# Substitutions in a minibinder against Enhancer of rudimentary homolog

The target was Enhancer of rudimentary homolog, from Eumetazoa.

Target sequence: MSHTILLVQPNQRPETRTYSDYESLNECLEGICKIFEEHLKRLHPHDPSITYDISQLFEFIDQLTDLSCLVFQKSYGTYTPHNKDWLKEKIYHMLRKQAGK

Starting binder sequence: MSEEELERRAERLQRKLTERLIRIGLSPSDARRHARELIDAAAQMVREGFSPFSVTAGMKYFIRALFGQDLLTDEEFDVFLDVPQ

Here is the predicted structure of the unmutated complex.
């Protein structure tokens, strides 16, 4: 499992920048989904269930001023950076795997 | 920013990092090699569309992982990235 740092800037104000630590890339990817799900709960506070298609999640990610991550590489002793598009692809594959075959 | 301008800014930042690596005890050849690799990584992040926030944060994590300390300032990254003051 690779320690992963998530970098988020929701809007253009620099003070909204956050760093979040995760013990693995998979936990980081799930964390991004949870951020979006909490966003949906705020928009629909009276809806007891949250459902969405992946295009809604990707639109949310695209609207963020910045989303990237740093994945620790034990073999090199340093981090590898990944951008929004890479994260979207990894989330897509994770969600497909969870839906089964 | 043009590829030529990015390369010129990368060369300037690389020279600063090389000097600082020598100051903390690396040989000149090791300092040049590490500085080249690190600044090439920063330039590649710019080419891939990483924001100034992500490039600066990423490079600070890279440098801390390798050398255990900060060696470049936020202002120096801002100059490299052409960020308005």
């Amino acid at each position: 499992m690779s320690h992963t740092i998530l970098l988020v800037q929701p809007n253009q104000r620099p003070e909204t920048r956050t760093y979040s630590d995760y013990e693995s890339l998979n936990e980081c990817l799930e964390g991004i989904c949870k951020i979006f799900e909490e966003h949906l709960k705020r928009l629909h506070p009276h809806d007891p269930s949250i459902t969405y298609d992946i295009s809604q999640l990707f639109e949310f990610i695209d609207q963020l001023t910045d989303l990237s991550c740093l994945v620790f590489q034990k073999s090199y002793g340093t981090y590898t950076p990944h951008n929004k598009d890479w994260l979207k692809e990894k989330i897509y594959h994770m969600l497909r795997k969870q839906a089964g075959k | 920013m043009s590829e030529e301008e990015l390369e010129r800014r990368a060369e300037r930042l690389q020279r600063k990092l090389t000097e600082r690596l020598i100051r903390i005890g690396l040989s000149p050849s090791d300092a040049r090699r590490h500085a080249r690799e690190l600044i090439d990584a920063a330039a590649q992040m710019v080419r891939e569309g990483f924001s100034p926030f992500s490039v600066t944060a990423g490079m600070k994590y890279f440098i801390r992982a390798l050398f255990g300390q900060d060696l470049l300032t936020d202002e120096e990254f801002d100059v490299f990235l052409d960020v308005p003051q």

All structures and effects described here were predicted by computation and judged at the binding interface, not measured.

## Gly58Val/Tyr61Trp

The Gly58Val/Tyr61Trp design was predicted to bind far less strongly than its parent, the starting binder. In the parent's third helix, Tyr61 lay against target Ile5, Tyr19, Leu70 and Tyr79, while Gly58 grazed target Leu70. The new design could not be placed reliably on the target. Both substitutions added bulk, which suggested crowding, but neither could be blamed alone. The parent was retained.

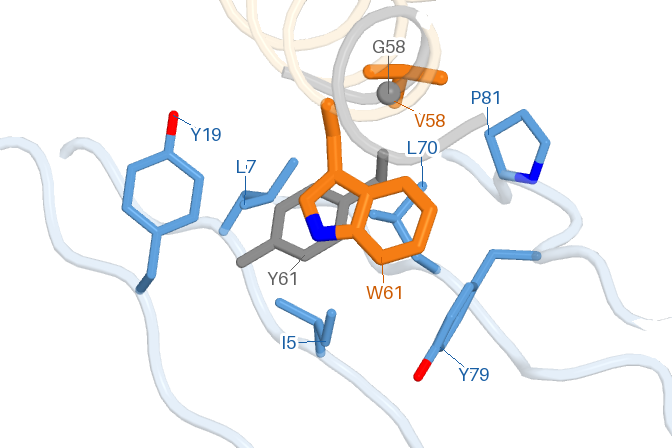
Gly58Val/Tyr61Trp, with old side chains in gray, new ones in orange, and target residues including Ile5, Tyr19, Leu70 and Tyr79 in blue. In every panel, a dashed line is a polar contact in that particular model; the discussion ignores those that don't recur across predictions.

## Ala57Val

The Ala57Val form gripped the target far more tightly in the model. Like alanine, valine at this third-helix position rested on the target's strand residues Leu7 and Tyr19, and its extra methyl groups probably filled that hydrophobic patch more completely. Elsewhere, the backbone of binder Pro84 gained a hydrogen bond to target Arg17, while binder Phe53 lost contact with target Asp66 and binder Phe62 with target Pro81. This design became the parent.

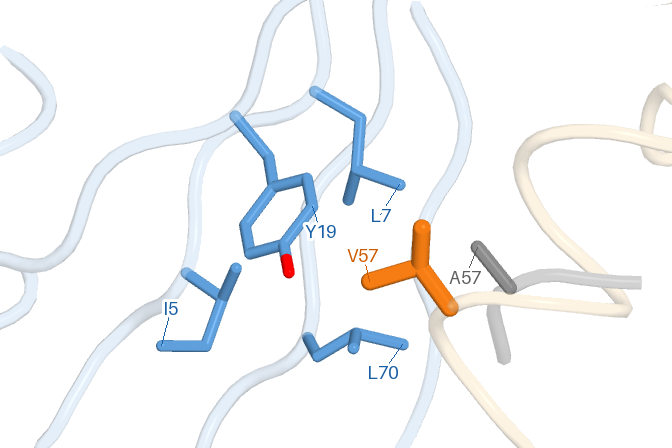
Ala57Val beside target Ile5, Leu7, Tyr19 and Leu70.

## Phe53Trp

Introducing Phe53Trp kept the predicted affinity about level. Phe53, in the binder's third helix, touched target Leu7, Arg17, Thr18 and Tyr19. The larger indole exchanged Tyr19 for target Val8, and binder Phe62 regained target Pro81. The trade appeared to be an even one, and the substitution was not carried forward.

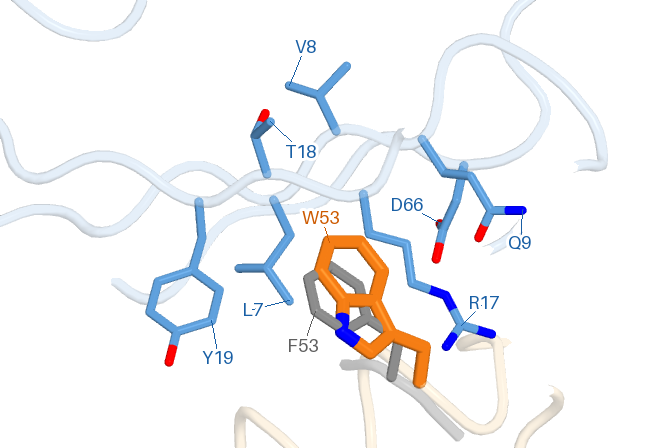
Phe53Trp among target residues including Leu7, Val8, Arg17, Thr18 and Tyr19.

## Tyr61Met/Ala65Glu

With Tyr61Met/Ala65Glu, computed binding became much worse. Binder Tyr61 had covered a largely hydrophobic patch, and Ala65, a helical turn later, had sat against target Thr78 and Tyr79. No dependable bound arrangement emerged for the new design. Losing the ring or placing a carboxylate at a close contact could each have been costly, and both substitutions were dropped.

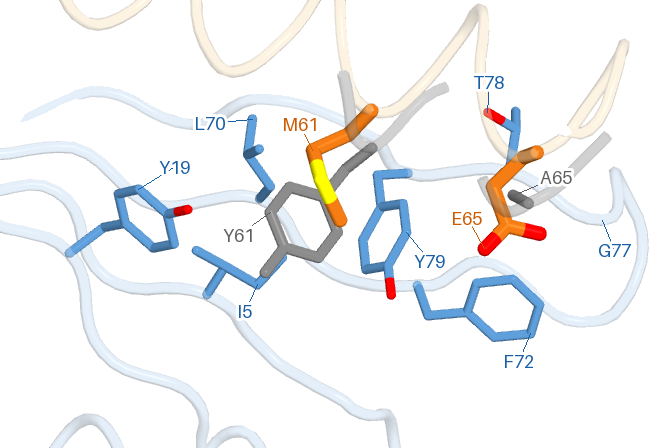
Tyr61Met/Ala65Glu near target Ile5, Tyr19, Leu70, Thr78 and Tyr79.

## Ser54Glu

The Ser54Glu design was expected to bind much less strongly than the parent. Ser54, in the binder's third helix, formed a hydrogen bond to target Ser68, whereas the glutamate design had no well-defined position on the target. The longer side chain may not have fitted, and its negative charge may have been repelled by nearby target Asp66. Serine was kept.

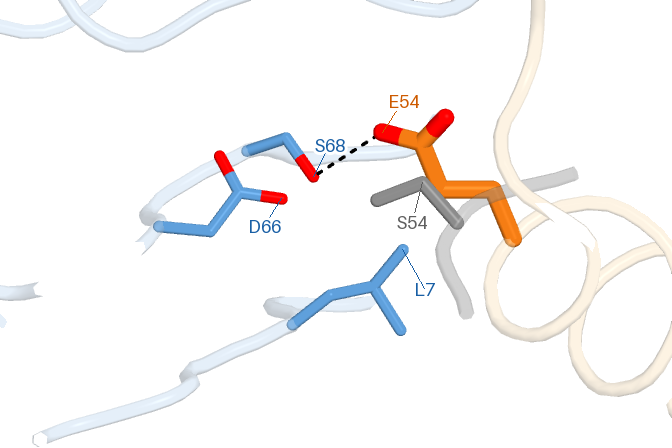
Ser54Glu beside target Leu7, Asp66 and Ser68.

## Phe53Ile/Gln85Phe

The Phe53Ile/Gln85Phe form was predicted to hold the target far less tightly. Ile53 reached only target Arg17, giving up Leu7, Thr18 and Tyr19. At the binder's C terminus, Gln85 had brushed target Pro14, but phenylalanine found no lasting partner, and neighbouring Pro84 lost its hydrogen bond to target Arg17. Reduced packing at position 53 was a plausible cause, although it was not tested separately. The parent stood.

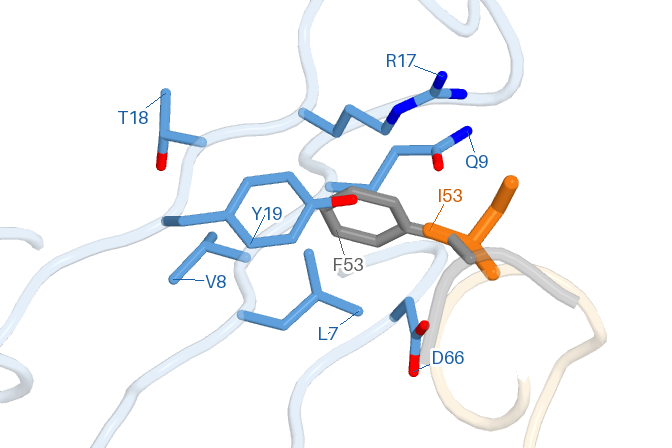
Phe53Ile near target Leu7, Arg17, Thr18 and Tyr19.

## Phe62Ile/Ala65Ile

Introducing Phe62Ile/Ala65Ile sharply lowered the computed affinity. In the parent's third helix, both residues touched target Tyr79, and Ala65 also met target Thr78. The new complex was too uncertain for contacts to be assigned. Isoleucine branches close to the backbone and might have kept the helix from settling against this strand at either position. Neither substitution was kept.

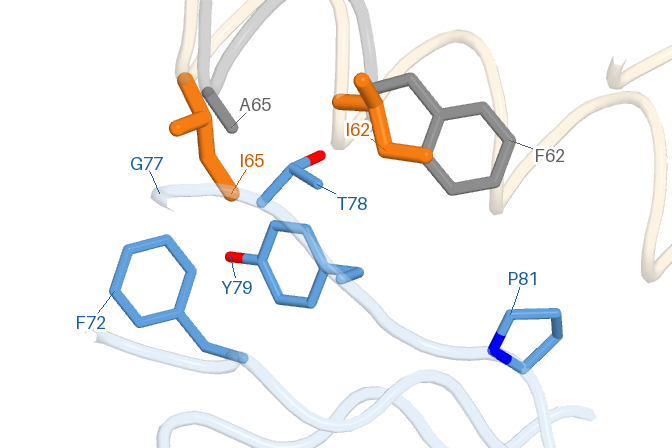
Phe62Ile/Ala65Ile laid onto the parent's pose, near target Thr78, Tyr79 and Pro81.

## Val57Trp/Leu66Asn

For Val57Trp/Leu66Asn, modelled binding was far worse. Both sites lay in the binder's third helix, where Val57 met target Leu7 and Tyr19 and Leu66 made no consistent target contact. The design gave no trustworthy complex. Tryptophan may have overfilled the space that suited valine, though a cost from the polar Asn66 could not be excluded. The parent was unchanged.

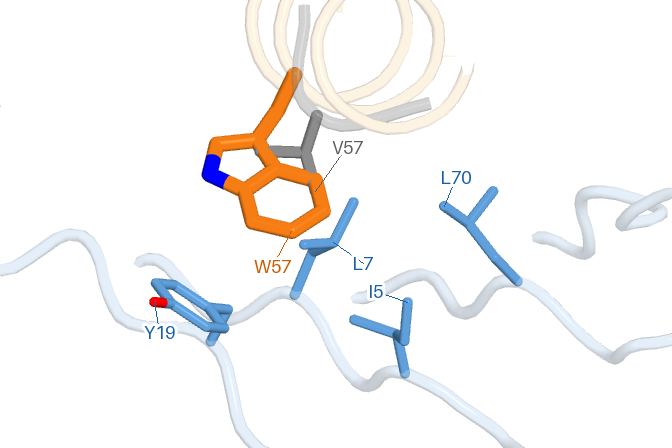
Val57Trp beside target Ile5, Leu7, Tyr19 and Leu70.

## Lys60Met

The Lys60Met design appeared in the prediction to bind far less strongly than the parent. Lys60, in the binder's third helix, only skimmed target Tyr19, and methionine made no persistent contact. Binder Pro84 lost its hydrogen bond to target Arg17, while binder Phe62 regained target Pro81. These small shifts did not readily explain so large a loss. Lysine was retained.

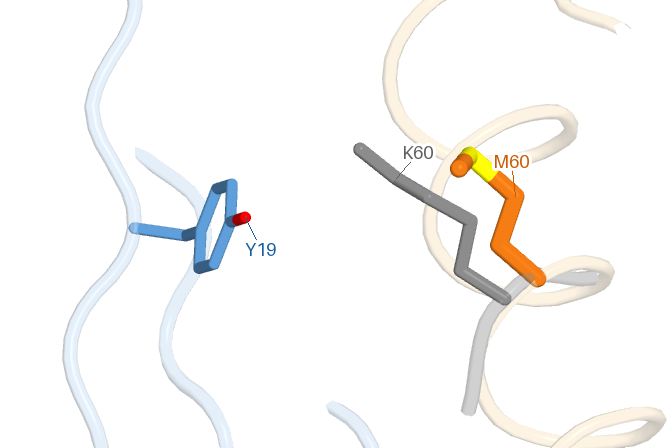
Lys60Met beside target Tyr19.

## Phe62Tyr

The Phe62Tyr form had a much looser predicted grip on the target. With the added hydroxyl, the ring lay against target Thr78 instead of Tyr79. Binder Leu66 replaced Ala65 against Thr78, and the hydrogen bond from binder Pro84 to target Arg17 disappeared. The hydroxyl gained no hydrogen bond to the target, so it may have displaced the ring without compensation. The substitution was discarded.

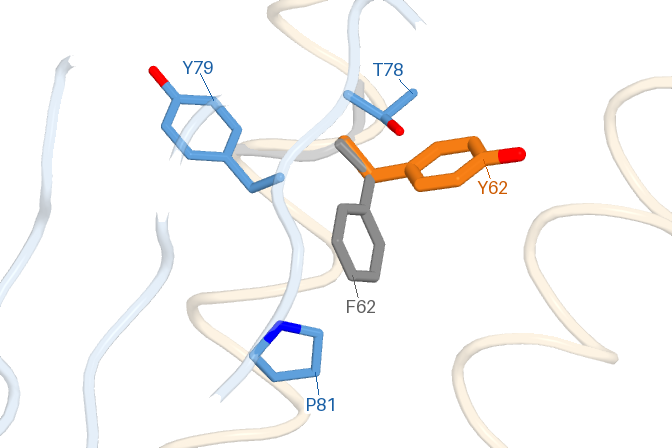
Phe62Tyr beside target Thr78, Tyr79 and Pro81.

## Ser54Tyr

Introducing Ser54Tyr greatly lowered the predicted affinity. The parent's serine bonded to target Ser68, but with tyrosine the binder could not be docked with confidence. Tyrosine also carries a hydroxyl, though at the far end of a bulky ring. Together with the glutamate result, this suggested that space was limited regardless of charge. Serine stayed.

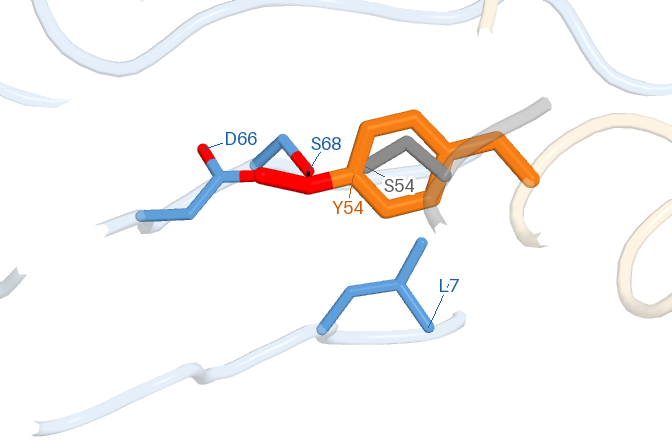
Ser54Tyr beside target Leu7, Asp66 and Ser68.

## Ser54Tyr/Gln85Lys

In the case of Ser54Tyr/Gln85Lys, computed binding again became far worse. The design replaced both the serine bonded to target Ser68 and the terminal glutamine near target Pro14, and its placement was unresolved. Ser54Tyr alone had been enough for such a loss, and the lysine did not rescue it. The parent was kept.

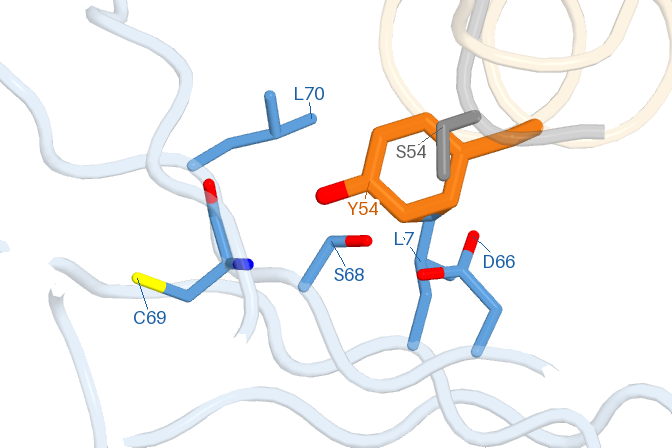
Ser54Tyr with target Leu7, Asp66, Ser68, Cys69 and Leu70.

## Phe50Val

The Phe50Val design was predicted to bind much less strongly than the parent. From the loop before the third helix, binder Phe50 spread across target Ser68, Pro81, His82 and Asn83. With valine, no convincing binding mode remained. A short hydrophobic side chain probably could not span the surface covered by the ring, and phenylalanine was retained.

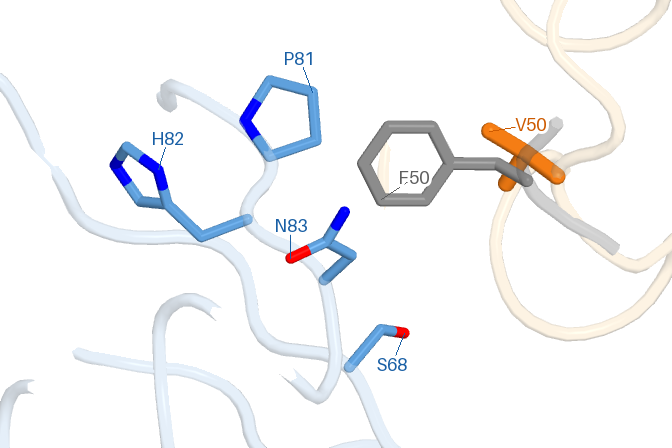
Phe50Val laid onto the parent's pose, beside target Ser68, Pro81, His82 and Asn83.

## Val57Phe

The Val57Phe form gripped the target far less tightly in the model. Binder Val57 had fitted against target Leu7 and Tyr19, whereas the phenylalanine design found no reliable seat. The series at this position implied a size optimum, with alanine too small and aromatic rings too large. Valine was kept.

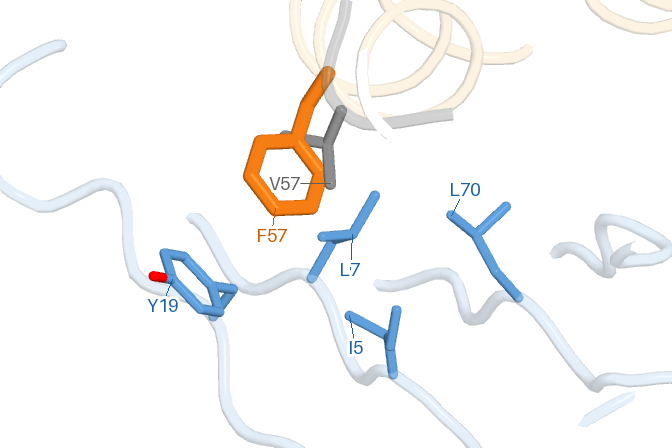
Val57Phe beside target Ile5, Leu7, Tyr19 and Leu70.

## Ala41Ser/Tyr61Leu

Introducing Ala41Ser/Tyr61Leu steeply lowered the expected affinity. Ala41, in the binder's second helix, had no stable contact with the target, while Tyr61 met target Ile5, Tyr19, Leu70 and Tyr79. The new design's contacts could not be established. Leucine may have fitted the patch poorly, or serine may have unsettled the binder's helix. Neither was carried forward.

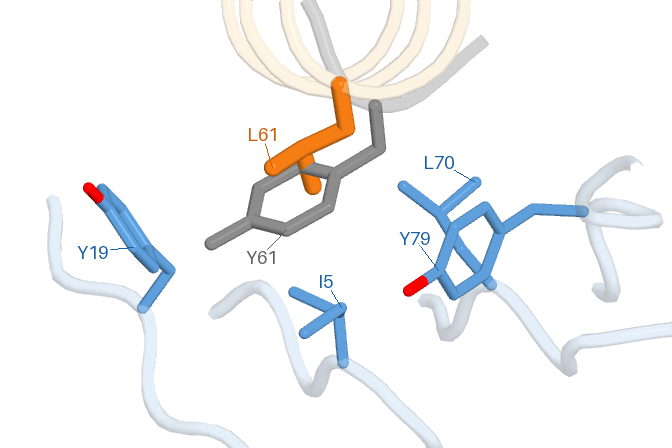
Tyr61Leu beside target Ile5, Tyr19, Leu70 and Tyr79.

## Phe62Asn

With Phe62Asn, predicted binding improved. Where phenylalanine had simply leaned on target Tyr79, asparagine touched both Thr78 and Tyr79 and formed a hydrogen bond to the Tyr79 backbone. Binder Leu66 gained target Thr78, although binder Tyr61 lost target Leu70 and binder Ala65 lost Thr78 and Tyr79.

A short amide is well suited to pairing with the exposed backbone of a strand. This could explain why asparagine helped where tyrosine, with its distant hydroxyl, had not. The design, carrying Ala57Val/Phe62Asn, became the parent.

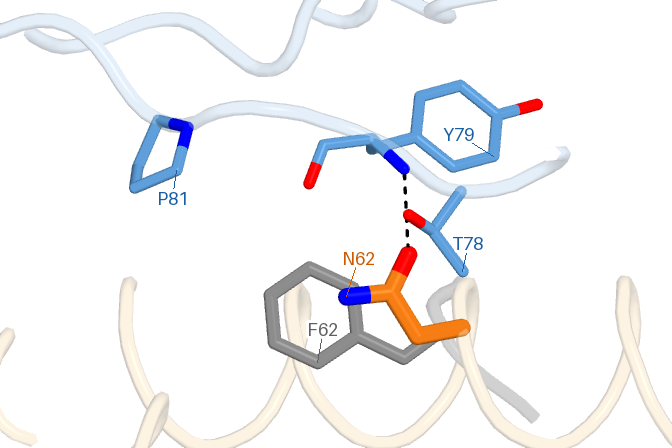
Phe62Asn beside target Thr78, Tyr79 and Pro81.

## Phe53Trp/Tyr61Val

The Phe53Trp/Tyr61Val design was computed to bind more strongly than the new parent. Binder Trp53 kept target Leu7, Arg17 and Thr18, left Tyr19, and reached Val8 and Gln9. Binder Val61 kept target Ile5 and Tyr79 and exchanged Tyr19 for Leu70. Binder Ser54 also gained a hydrogen bond to target Asp66.

Phe53Trp had been neutral on an earlier parent, so the gain may have come from Val61 or from the combination, perhaps aided by Asn62. A ring at position 61 was evidently dispensable in this setting. Both substitutions were carried forward.

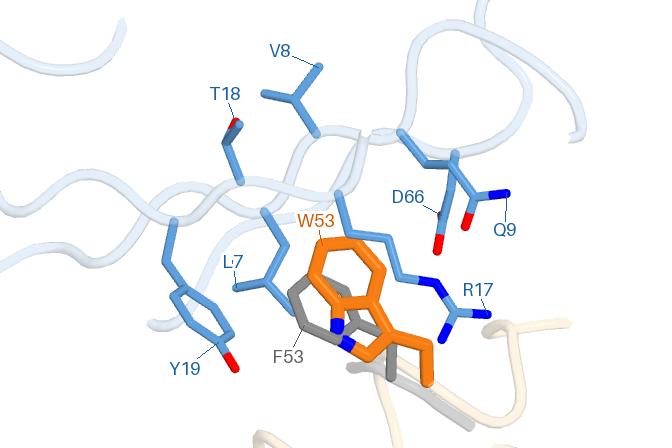
Phe53Trp among target residues including Leu7, Val8, Gln9, Arg17 and Thr18.

## Met45Gln

The Met45Gln form was predicted to grip the target about as tightly as the parent. From the binder's second helix, glutamine rested on target Pro81 as methionine had, perhaps because the two are similar in length. Binder Ser54 lost its hydrogen bonds to target Asp66 and Ser68, and binder Val61 lost target Leu70. The contacts did not explain why these losses cost so little. Methionine was retained.

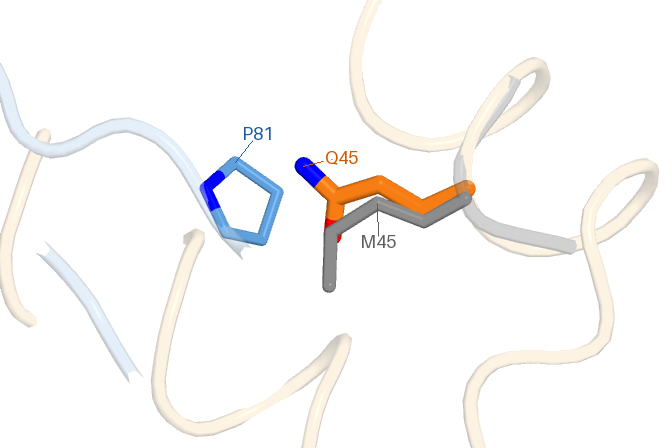
Met45Gln beside target Pro81.

## Phe53Trp/Ala57Val/Tyr61Val/Phe62Asn

The best design overall carried Phe53Trp/Ala57Val/Tyr61Val/Phe62Asn. Its interface was modelled with confidence, and it was predicted to bind far more strongly than the starting binder.

Final binder sequence: MSEEELERRAERLQRKLTERLIRIGLSPSDARRHARELIDAAAQMVREGFSPWSVTVGMKVNIRALFGQDLLTDEEFDVFLDVPQ

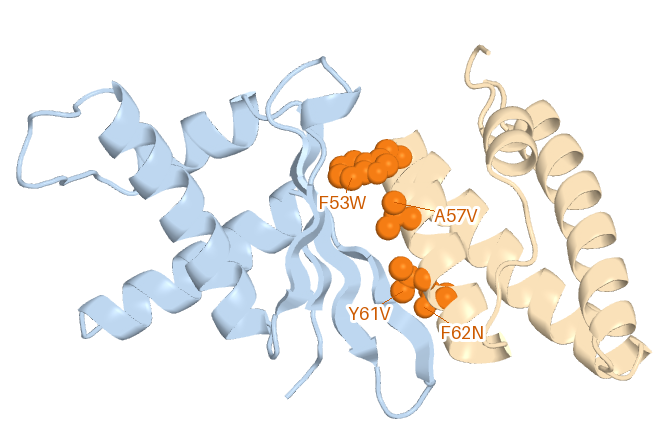
The whole final complex, with the target in pale blue, the binder in pale orange, and side chains that differ from the start as orange spheres.

## What the target wants from a binder

The predictions favored a helix laid across the target's strands, with large aromatic residues at one end. Binder Phe50 covered target Ser68 and Pro81 to Asn83, while phenylalanine or tryptophan at position 53 covered the region around target Leu7 and Arg17. Small polar side chains lay beside these rings, with binder Ser51 bonding to target Asp66 and binder Ser54 to both Asp66 and Ser68.

Farther along the helix, the models preferred compact side chains: valine at 57 against target Leu7, asparagine at 62 for the backbone of target Tyr79, and, alongside Trp53 and Asn62, valine at 61 against target Ile5, Leu70 and Tyr79. At the margins, binder Leu66 met target Thr78, and position 45 accepted methionine or glutamine against target Pro81.

The predictions disfavored long or bulky residues at binder position 54, an aromatic ring at 57, valine at 50, tyrosine at 62 and methionine in place of Lys60. Isoleucine at 53 or 62, larger residues at 58 or 65, and tryptophan, methionine or leucine at 61 also appeared in designs with much weaker predicted binding, but only in paired substitutions, so the case against each was less certain.